# Varying a minibinder against a VapC toxin

Our target is a bacterial VapC family toxin from a type II toxin-antitoxin system.

Target sequence: MKEYLLDTHTFLWSVSEPSKLSEKASEIIRDVSNVLYLSSASVWEIVIKHSLNRLEKTRHIEDIREFINDCIVQLQVTPLAITVADVLELSKLPYIHKDPFDRILVAQARVHDLTIITKDSSISRYKVRMVW

Starting binder: MFVFNFRFAFEVFRRRIERLIASGDPEEVRRYARQMLEIFRRERRRYDFDPEDREEYREFEKFIESIL

Folding the sequences together gives this model.
Amino acid sequence: MKEYLLDTHTFLWSVSEPSKLSEKASEIIRDVSNVLYLSSASVWEIVIKHSLNRLEKTRHIEDIREFINDCIVQLQVTPLAITVADVLELSKLPYIHKDPFDRILVAQARVHDLTIITKDSSISRYKVRMVW
Amino acid sequence: MFVFNFRFAFEVFRRRIERLIASGDPEEVRRYARQMLEIFRRERRRYDFDPEDREEYREFEKFIESIL
Repeated sequence: MKEYLLDTHTFLWSVSEPSKLSEKASEIIRDVSNVLYLSSASVWEIVIKHSLNRLEKTRHIEDIREFINDCIVQLQVTPLAITVADVLELSKLPYIHKDPFDRILVAQARVHDLTIITKDSSISRYKVRMVW
Repeated sequence: MFVFNFRFAFEVFRRRIERLIASGDPEEVRRYARQMLEIFRRERRRYDFDPEDREEYREFEKFIESIL
């Protein structure tokens, strides 16, 4: 059993455009022995960008709550709440002028000993495990 | 317009259902199956799926129904 944290794009691609997943990411997500986490930070990012009409693939969605719940069911991901301990881990991260949502994902992955499934090579600039 | 790709979700579903059945958790099996069927039928009402997907998606629906 291994535990993984999906980044926001990986989550959305898994339900809409799985051909954009790497073979490795796809294999991990399909392996039922793995635990897949979805951070509240990713949900937050989706909700905000949808509200601002800045998330191209979701701008036509009328019920964002229904959409997120449907995605969670389809992928059987485990929601991961953001704790004070998670936020405090940010103080140990170098400031690399990165998307604040990505920084929270890195922090949570470190606190919970998770590997991040992400195509974003900029994540490798932090001391965190990642796979693609 | 965002459209779900049920091929991948169904592959995940088949694998997880097999594990849940093997573990003897019939209530979770039915709950997951009902949730997937509800999502699929709602999306089908919203969109006409591509003709090339129709047969496979019909088989998805039949499989889910067989569990319930």

Every structure and effect we discuss is a computed prediction, and none has been confirmed by experiment.

## 1. Phe2Glu/Arg42Leu

We begin with the binder's Phe2, a loop residue resting on the target's Val15, Ser16, Lys57 and Phe67, and its Arg42, which forms salt bridges from helix 2 to the target's Glu66 and Asp70.

Changing both is expected to hurt badly, so the starting binder remains our working design. No reliable pose emerges. Putting a charge on a largely nonpolar patch and removing one beside acidic residues could each be costly.

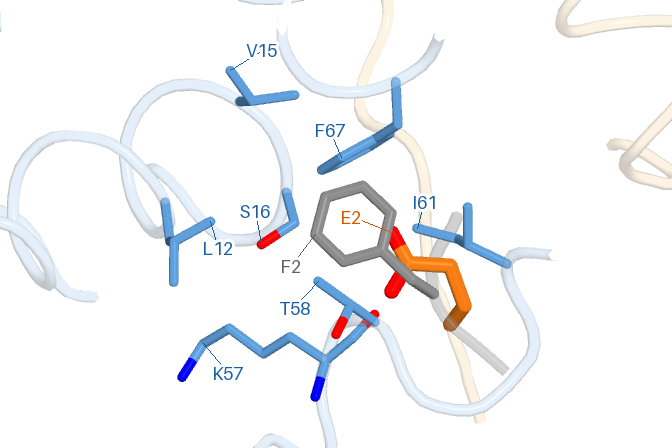
Phe2Glu near the target's Val15, Lys57 and Phe67, with the old side chain gray, the new one orange and target residues blue. In every panel, a dashed line is a polar contact in that particular model; the discussion ignores those that don't recur across predictions.

## 2. Phe4Leu/Ala9Asn

The binder's Phe4, in the same loop, lies against the target's Val15, Phe67, Asp70, Cys71 and Gln74. Ala9, in helix 1, also touches that glutamine.

We expect this pair to hurt severely. Asn9 gains a hydrogen bond to the target's Gln74, but Leu4 reaches only Val15 and Phe67. Leucine may be too small to fill the space the ring occupied.

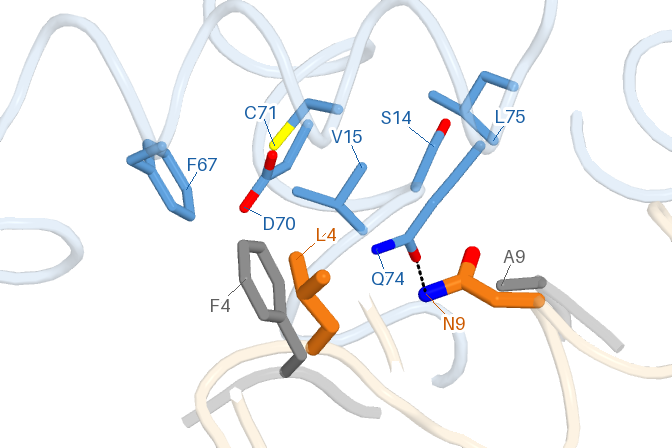
Phe4Leu/Ala9Asn with the target's Val15, Phe67, Cys71 and Gln74.

## 3. Val3Ser/Ile39Asn

In the binder's loop, Val3 only grazes the target's Val15 and Ser16. In helix 2, Ile39 sits against the target's Asp70 and Val73.

This variant is expected to hurt a great deal. Ser3 stays peripheral, and Asn39 keeps Val73 but loses Asp70, which the binder's Arg46 and Tyr47 now engage. Those polar contacts may be a poor substitute for isoleucine's hydrophobic packing.

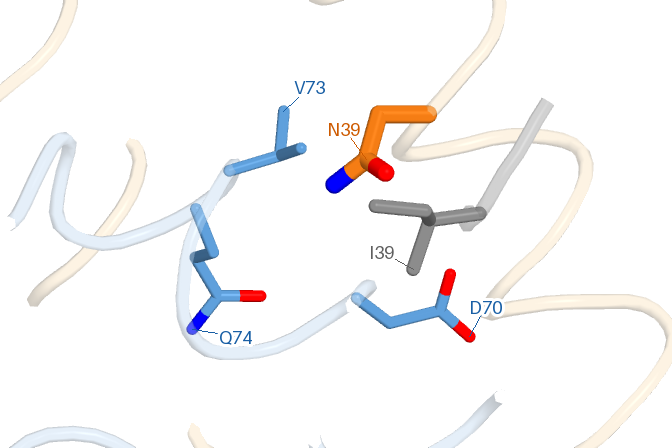
Ile39Asn beside the target's Asp70, Val73 and Gln74.

## 4. Met36Phe/Ile39Asn

Now take Ile39, with its hold on the target's Asp70 and Val73, together with the binder's Met36, a turn away and touching the target's Val73 and Gln74.

These mutations are expected to hurt greatly, and the binder cannot be placed with confidence. A rigid ring may not fit where methionine bends, although Ile39Asn could account for the loss by itself.

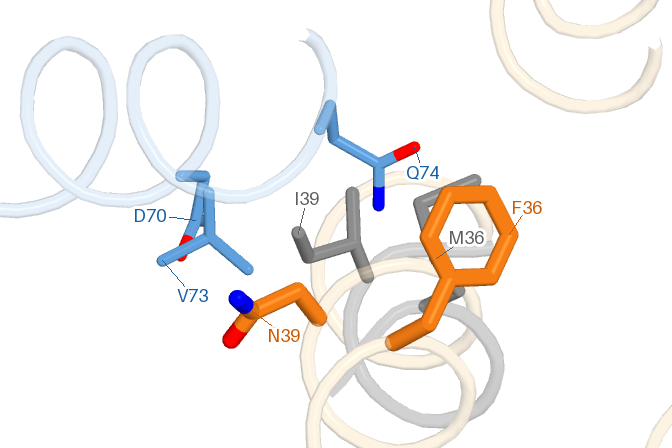
Met36Phe/Ile39Asn near the target's Asp70, Val73 and Gln74.

## 5. Val3Ile/Arg42Trp

Here we change the binder's Val3, at the fringe of the target's Val15 and Ser16, and Arg42, the partner of the target's Glu66 and Asp70.

The combination is expected to hurt heavily and yields no trustworthy pose. Valine to isoleucine is a modest step, so suspicion falls on tryptophan, which is bulky and cannot form salt bridges.

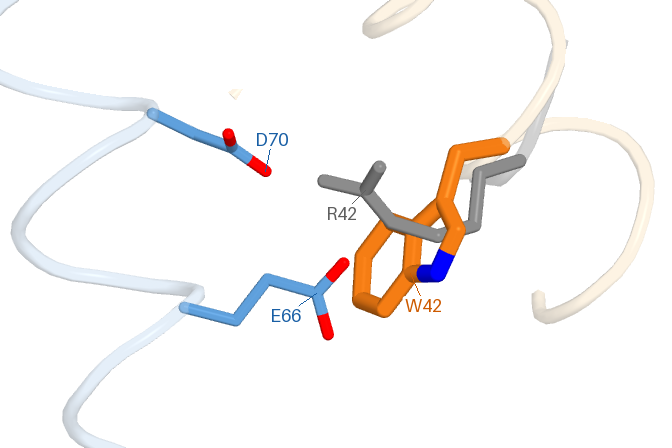
Arg42Trp next to the target's Glu66 and Asp70.

## 6. Asn5Tyr/Glu11Ser

The binder's loop residue Asn5 makes a backbone hydrogen bond with the target's Val15 and touches Ser16 and Pro18. Its Glu11, in helix 1, forms a salt bridge with the target's Arg30.

Replacing them is expected to hurt sharply. Tyr5 keeps the backbone bond and Pro18 but loses Ser16, while Ser11 hardly reaches Arg30. The binder's Phe2 also slips off the target's Ser16, Lys57 and Phe67. A disturbed loop and a missing charge pair probably both contribute.

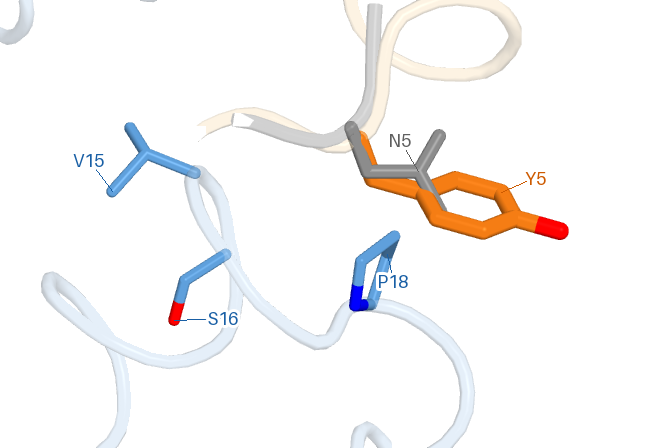
Asn5Tyr with the target's Val15, Ser16 and Pro18.

## 7. Phe4Asn/Arg42His

We return to the binder's Phe4, lodged between the target's Val15, Phe67 and Cys71, and to Arg42, which bridges the target's Glu66 and Asp70.

This too is expected to hurt considerably. Asn4 leaves its site for the target's Ser16, and the binder's Met1 moves onto the target's Ile61 and Phe67. His42 hydrogen-bonds to Glu66 but forms no salt bridge. A small amide likely cannot anchor the loop, and histidine lacks arginine's reach and dependable charge.

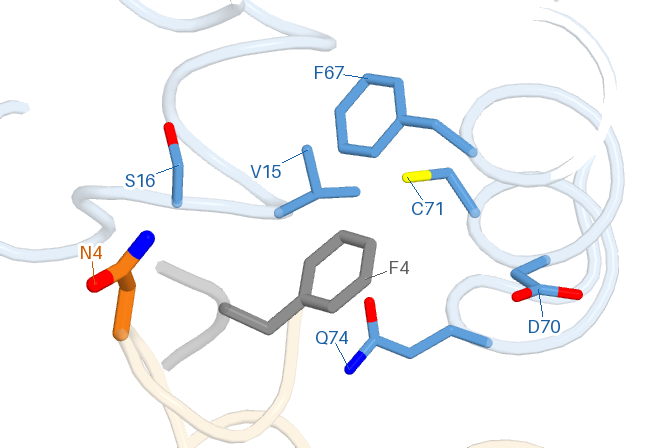
Phe4Asn among the target's Val15, Ser16, Phe67 and Cys71.

## 8. Gln35Tyr/Arg46Asn

Along the binder's helix 2, Gln35 leans on the target's Val73, and Arg46 makes a salt bridge with the target's Glu66.

We expect the two mutations to hurt badly. With no dependable pose, we can only infer a cause: asparagine gives up a charge pair, and tyrosine may crowd the helix against the target.

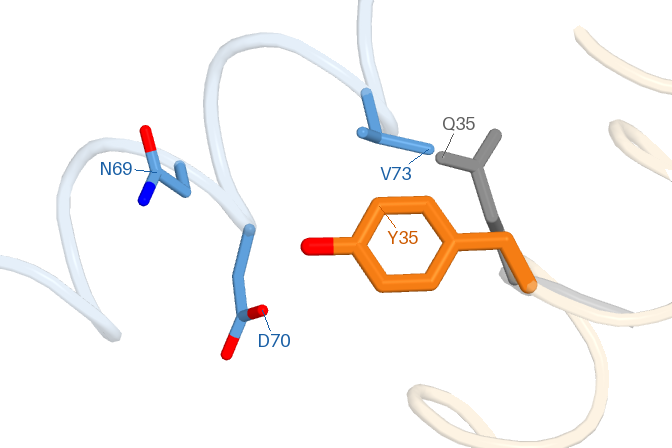
Gln35Tyr near the target's Asn69, Asp70 and Val73.

## 9. Arg16Glu/Gln35Tyr

The binder's Arg16, in helix 1, lies along the target's Val32 and Gln76. We change it together with Gln35, which touches the target's Val73.

Once more the variant is expected to hurt severely, and its placement is uncertain. Arg16 had no salt bridge with the target to lose, though reversing its charge could still matter. The recurring tyrosine is an equally plausible cause.

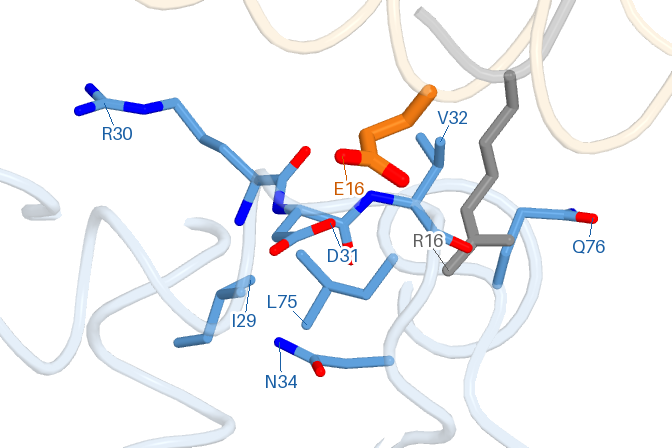
Arg16Glu near the target's Val32 and Gln76, with the variant laid onto the earlier design's pose.

## 10. Ile39Thr/Arg42Trp

The binder's Ile39 and Arg42 both meet the target's Asp70, with the isoleucine also covering Val73 and the arginine reaching Glu66.

Mutating them together is expected to hurt greatly, and no convincing complex forms. Threonine keeps isoleucine's branching but offers less nonpolar surface, while tryptophan removes the charge, so neighboring holds on one target helix may weaken at once.

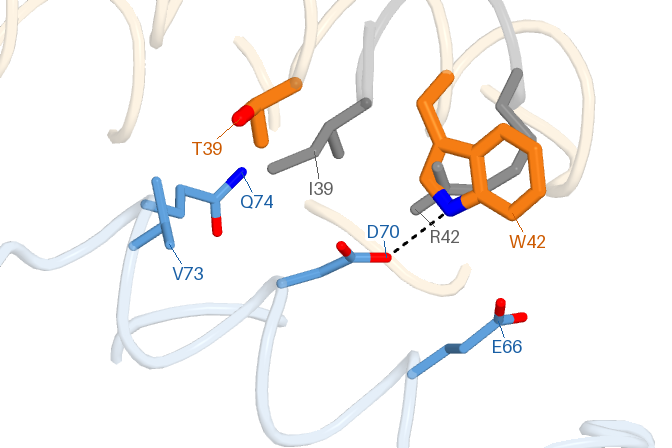
Ile39Thr/Arg42Trp facing the target's Glu66, Asp70 and Val73.

## 11. Arg15Lys/Gln35Ala

In helix 1, the binder's Arg15 touches the target's Arg30 and Val32 and hydrogen-bonds to the backbone of Arg30, despite their like charges. Gln35 rests on the target's Val73.

This pair is expected to make little difference, and we keep the working design. Lys15 retains only Val32, and Ala35 merely brushes Val73. The lost contacts seem dispensable, or perhaps relief from charge repulsion offsets them.

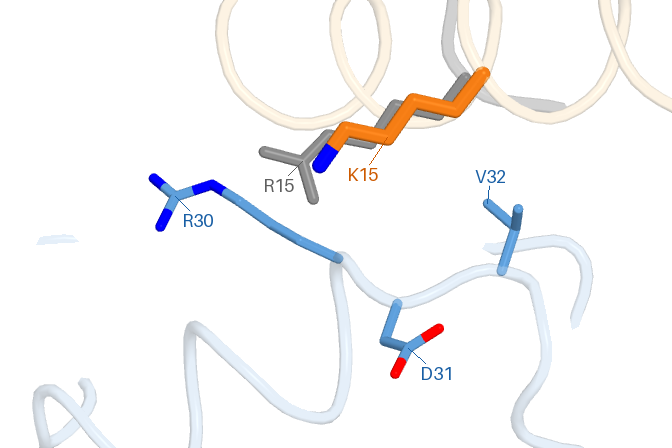
Arg15Lys beside the target's Arg30, Asp31 and Val32.

## 12. Asn5Tyr/Gln35Phe

Next come the binder's Asn5, which sits by the target's Val15, Ser16 and Pro18, and Gln35, the neighbor of the target's Val73.

Aromatic rings at both positions are expected to hurt a great deal, leaving no reliable pose. Since alanine was tolerated at 35, added bulk seems a likelier problem there than losing glutamine. But Asn5Tyr has also appeared in a poor variant, so we cannot divide the blame.

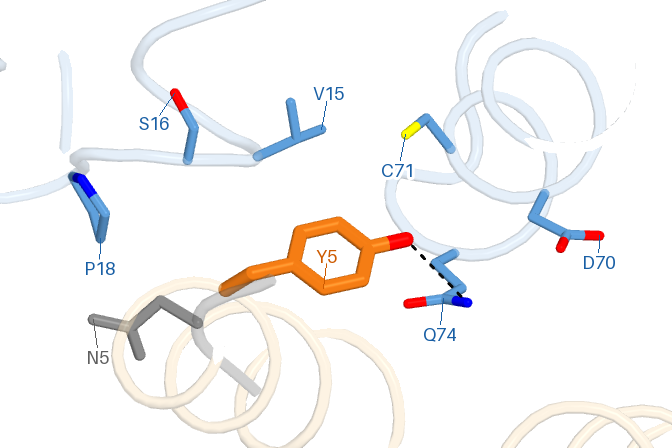
Asn5Tyr near the target's Val15, Ser16 and Pro18.

## 13. Arg15Trp/Arg19Tyr

The binder's Arg15 and Arg19, a turn apart in helix 1, both touch the target's Val32. Arg15 also bonds to the backbone of the target's Arg30.

The double swap is expected to hurt heavily. Trp15 lies on Arg30 without the hydrogen bond, and Tyr19 stays on Val32. Lysine gave up that bond at little cost, so ring bulk or lost positive charge is the better guess, though the contacts do not settle it.

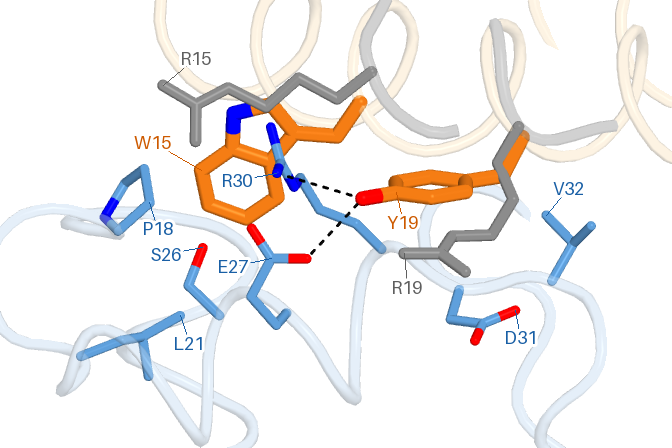
Arg15Trp/Arg19Tyr near the target's Arg30 and Val32, with the old binder laid onto the new pose.

## 14. Phe8Gly/Gln35His

From helix 1, the binder's Phe8 fills a pocket lined by the target's Ser14, Pro18, Leu21, Ser26, Ile29, Arg30 and Leu75. Gln35 has only the target's Val73.

We expect these mutations to hurt severely, and the prediction settles on no firm pose. Glycine would empty the pocket and loosen the helix, which is a likely explanation, though histidine also puts another ring at 35.

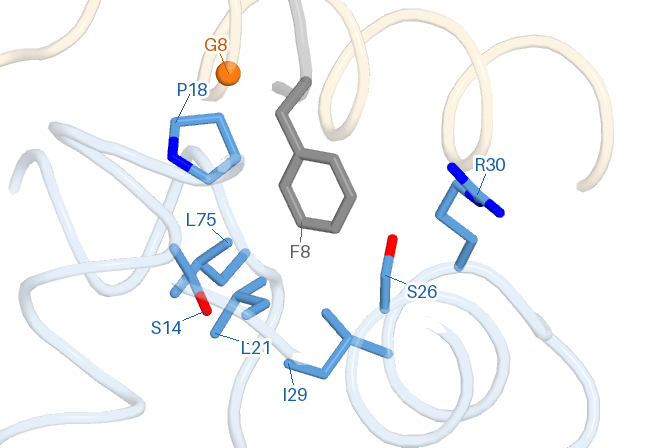
Phe8Gly by the target's Pro18, Leu21, Ile29 and Leu75, with the variant laid onto the earlier design's pose.

## 15. Phe2Leu/Phe4Met

The binder's Phe2 and Phe4 share the target's Val15 and Phe67, and Phe2 adds a backbone hydrogen bond to the target's Lys57.

Although both replacements are hydrophobic, they are expected to hurt badly. Leu2 just skims the target's His60, while Met4 keeps Phe67, Asp70 and Gln74 but loses Val15 and Cys71. Shape apparently matters here as well as hydrophobicity.

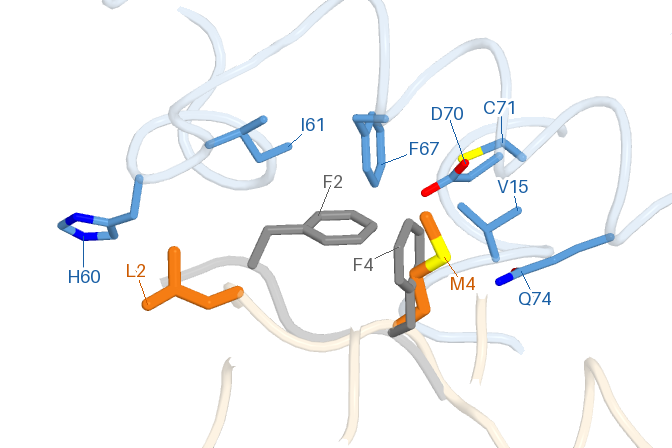
Phe2Leu/Phe4Met with the target's Val15, His60, Phe67 and Cys71.

## 16. Val3Lys/Phe4Tyr

Staying in the binder's loop, we change Val3, which scarcely meets the target's Val15 and Ser16, and Phe4, nestled against the target's Val15, Phe67 and Cys71.

This is expected to hurt, though less than the other variants at position 4. Lys3 finds no lasting contact, Tyr4 moves to the target's Ser16, and the binder's Phe2 shifts to the target's Gln74. The site may not accommodate a hydroxyl, or lysine may be displacing the loop.

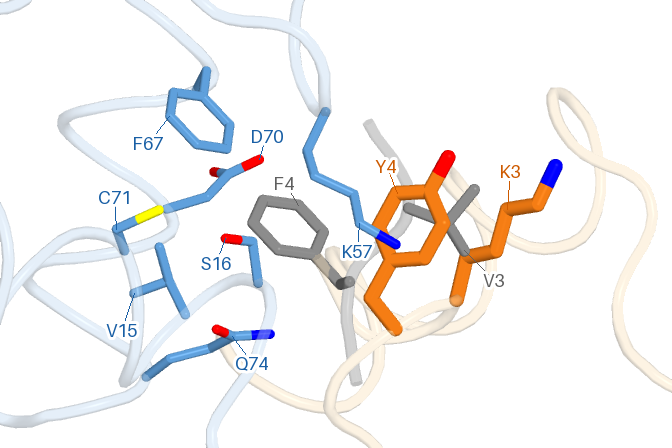
Val3Lys/Phe4Tyr near the target's Val15, Ser16, Phe67 and Gln74.

## 17. Met1His/Val12Ile

At the binder's tip, Met1 touches the target's His60. In helix 1, Val12 sits almost out of reach of the target's Ile29, Arg30, Val32, Gln74 and Leu75.

This pair is expected to help, and it becomes the working design. His1 stays on His60, Ile12 still makes only glancing contact, and the binder's Phe8 loses the target's Leu75. Isoleucine may fill a little spare room, but the contacts do not explain the gain.

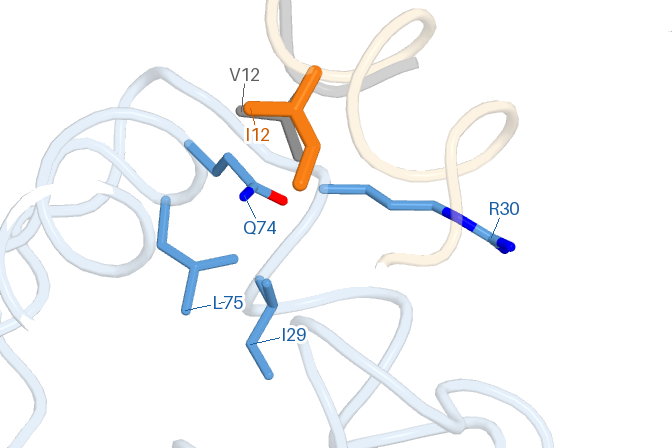
Val12Ile near the target's Ile29, Arg30, Gln74 and Leu75.

## 18. Arg16His/Ile17Ala

With His1 and Ile12 in place, we turn to the binder's Arg16, against the target's Val32 and Gln76, and its helix 1 neighbor Ile17, which has no consistent target contact.

These mutations are expected to help as well, so we carry both forward. His16 keeps the same partners, and Ala17 stays clear of the target. The binder's Arg15 lets go of the target's Val32, while its Arg19 gains a hydrogen bond to that valine's backbone. Its Val3 now reaches the target's Ile61. A compact histidine and a helix-friendly alanine may let helix 1 settle better, but neither is tested alone.

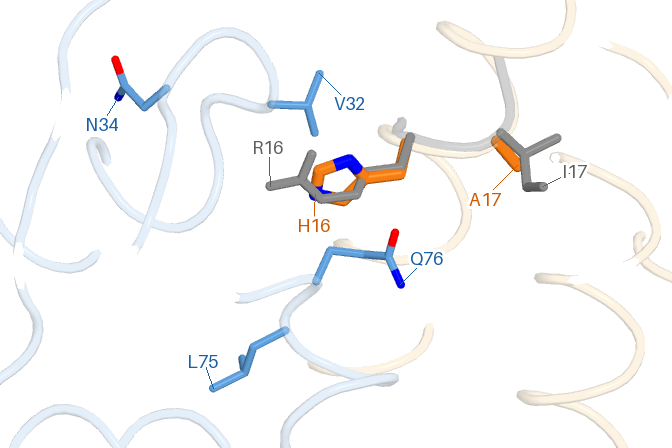
Arg16His/Ile17Ala near the target's Val32, Asn34 and Gln76.

## 19. Val3Lys/Arg14Lys

In this working design, the binder's Val3 rests on the target's Ile61 and Phe67. Arg14, in helix 1, makes no persistent contact with the target.

The variant is expected to hurt, so we set it aside. Lys3 leaves the hydrophobic patch and only grazes the target's Val15 and Ser16, while Lys14 remains out of contact. The binder's Phe2 returns to the target's Ser16, Lys57 and Phe67, but its Phe40 loses the target's Gln74. A charge at position 3 probably suits that patch poorly.

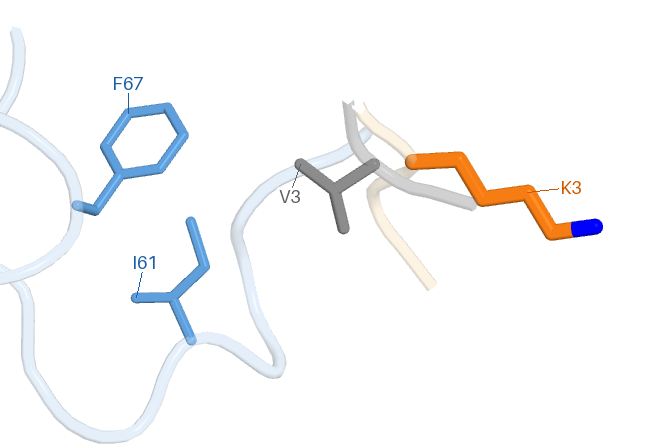
Val3Lys beside the target's Ile61 and Phe67.

## What this target wants from a binder

The best design is variant 18, carrying Met1His/Val12Ile/Arg16His/Ile17Ala. It is predicted to improve on the starting binder, with a confidently modelled interface.

Final binder: HFVFNFRFAFEIFRRHAERLIASGDPEEVRRYARQMLEIFRRERRRYDFDPEDREEYREFEKFIESIL

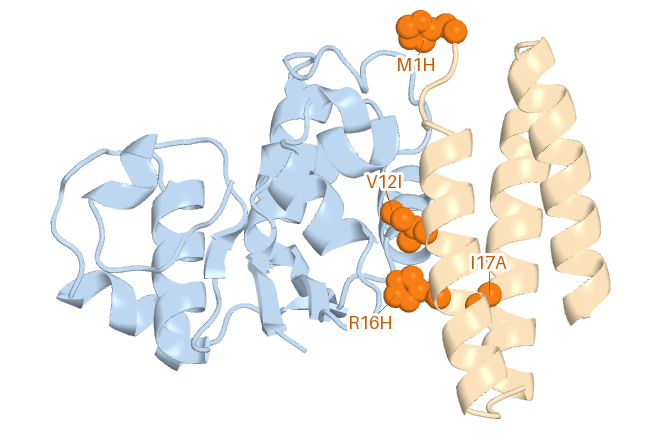
The final complex, with the target pale blue, the binder pale orange and the side chains that differ from the start as orange spheres.

Every variant pairs two mutations, so lessons about single positions are inferences. The predictions favor two phenylalanine anchors on the binder: Phe4 against the target's Val15, Phe67 and Cys71, and Phe8 in the pocket by the target's Pro18, Leu21 and Ile29. In the binder's loop, they favor a small hydrophobic residue at 3 and keeping Asn5. Variants replacing Phe2 fare poorly too, although it is not among the final design's firm contacts.

Along helix 2, they favor nonpolar Met36 and Ile39 over the target's Val73, with Arg42 and Arg46 facing the acidic patch formed by the target's Glu66 and Asp70. Along helix 1, they favor Glu11 opposite the target's Arg30, flexible basic residues at 15 and 19, and His16 by the target's Val32 and Gln76.

The predictions argue against shrinking either anchor, putting polar residues at 3 or 39, breaking the salt bridges, or adding rings at 5, 15, 19 or 35. The expected gains come from mutations around the edges that leave the anchors and charge pairs in place.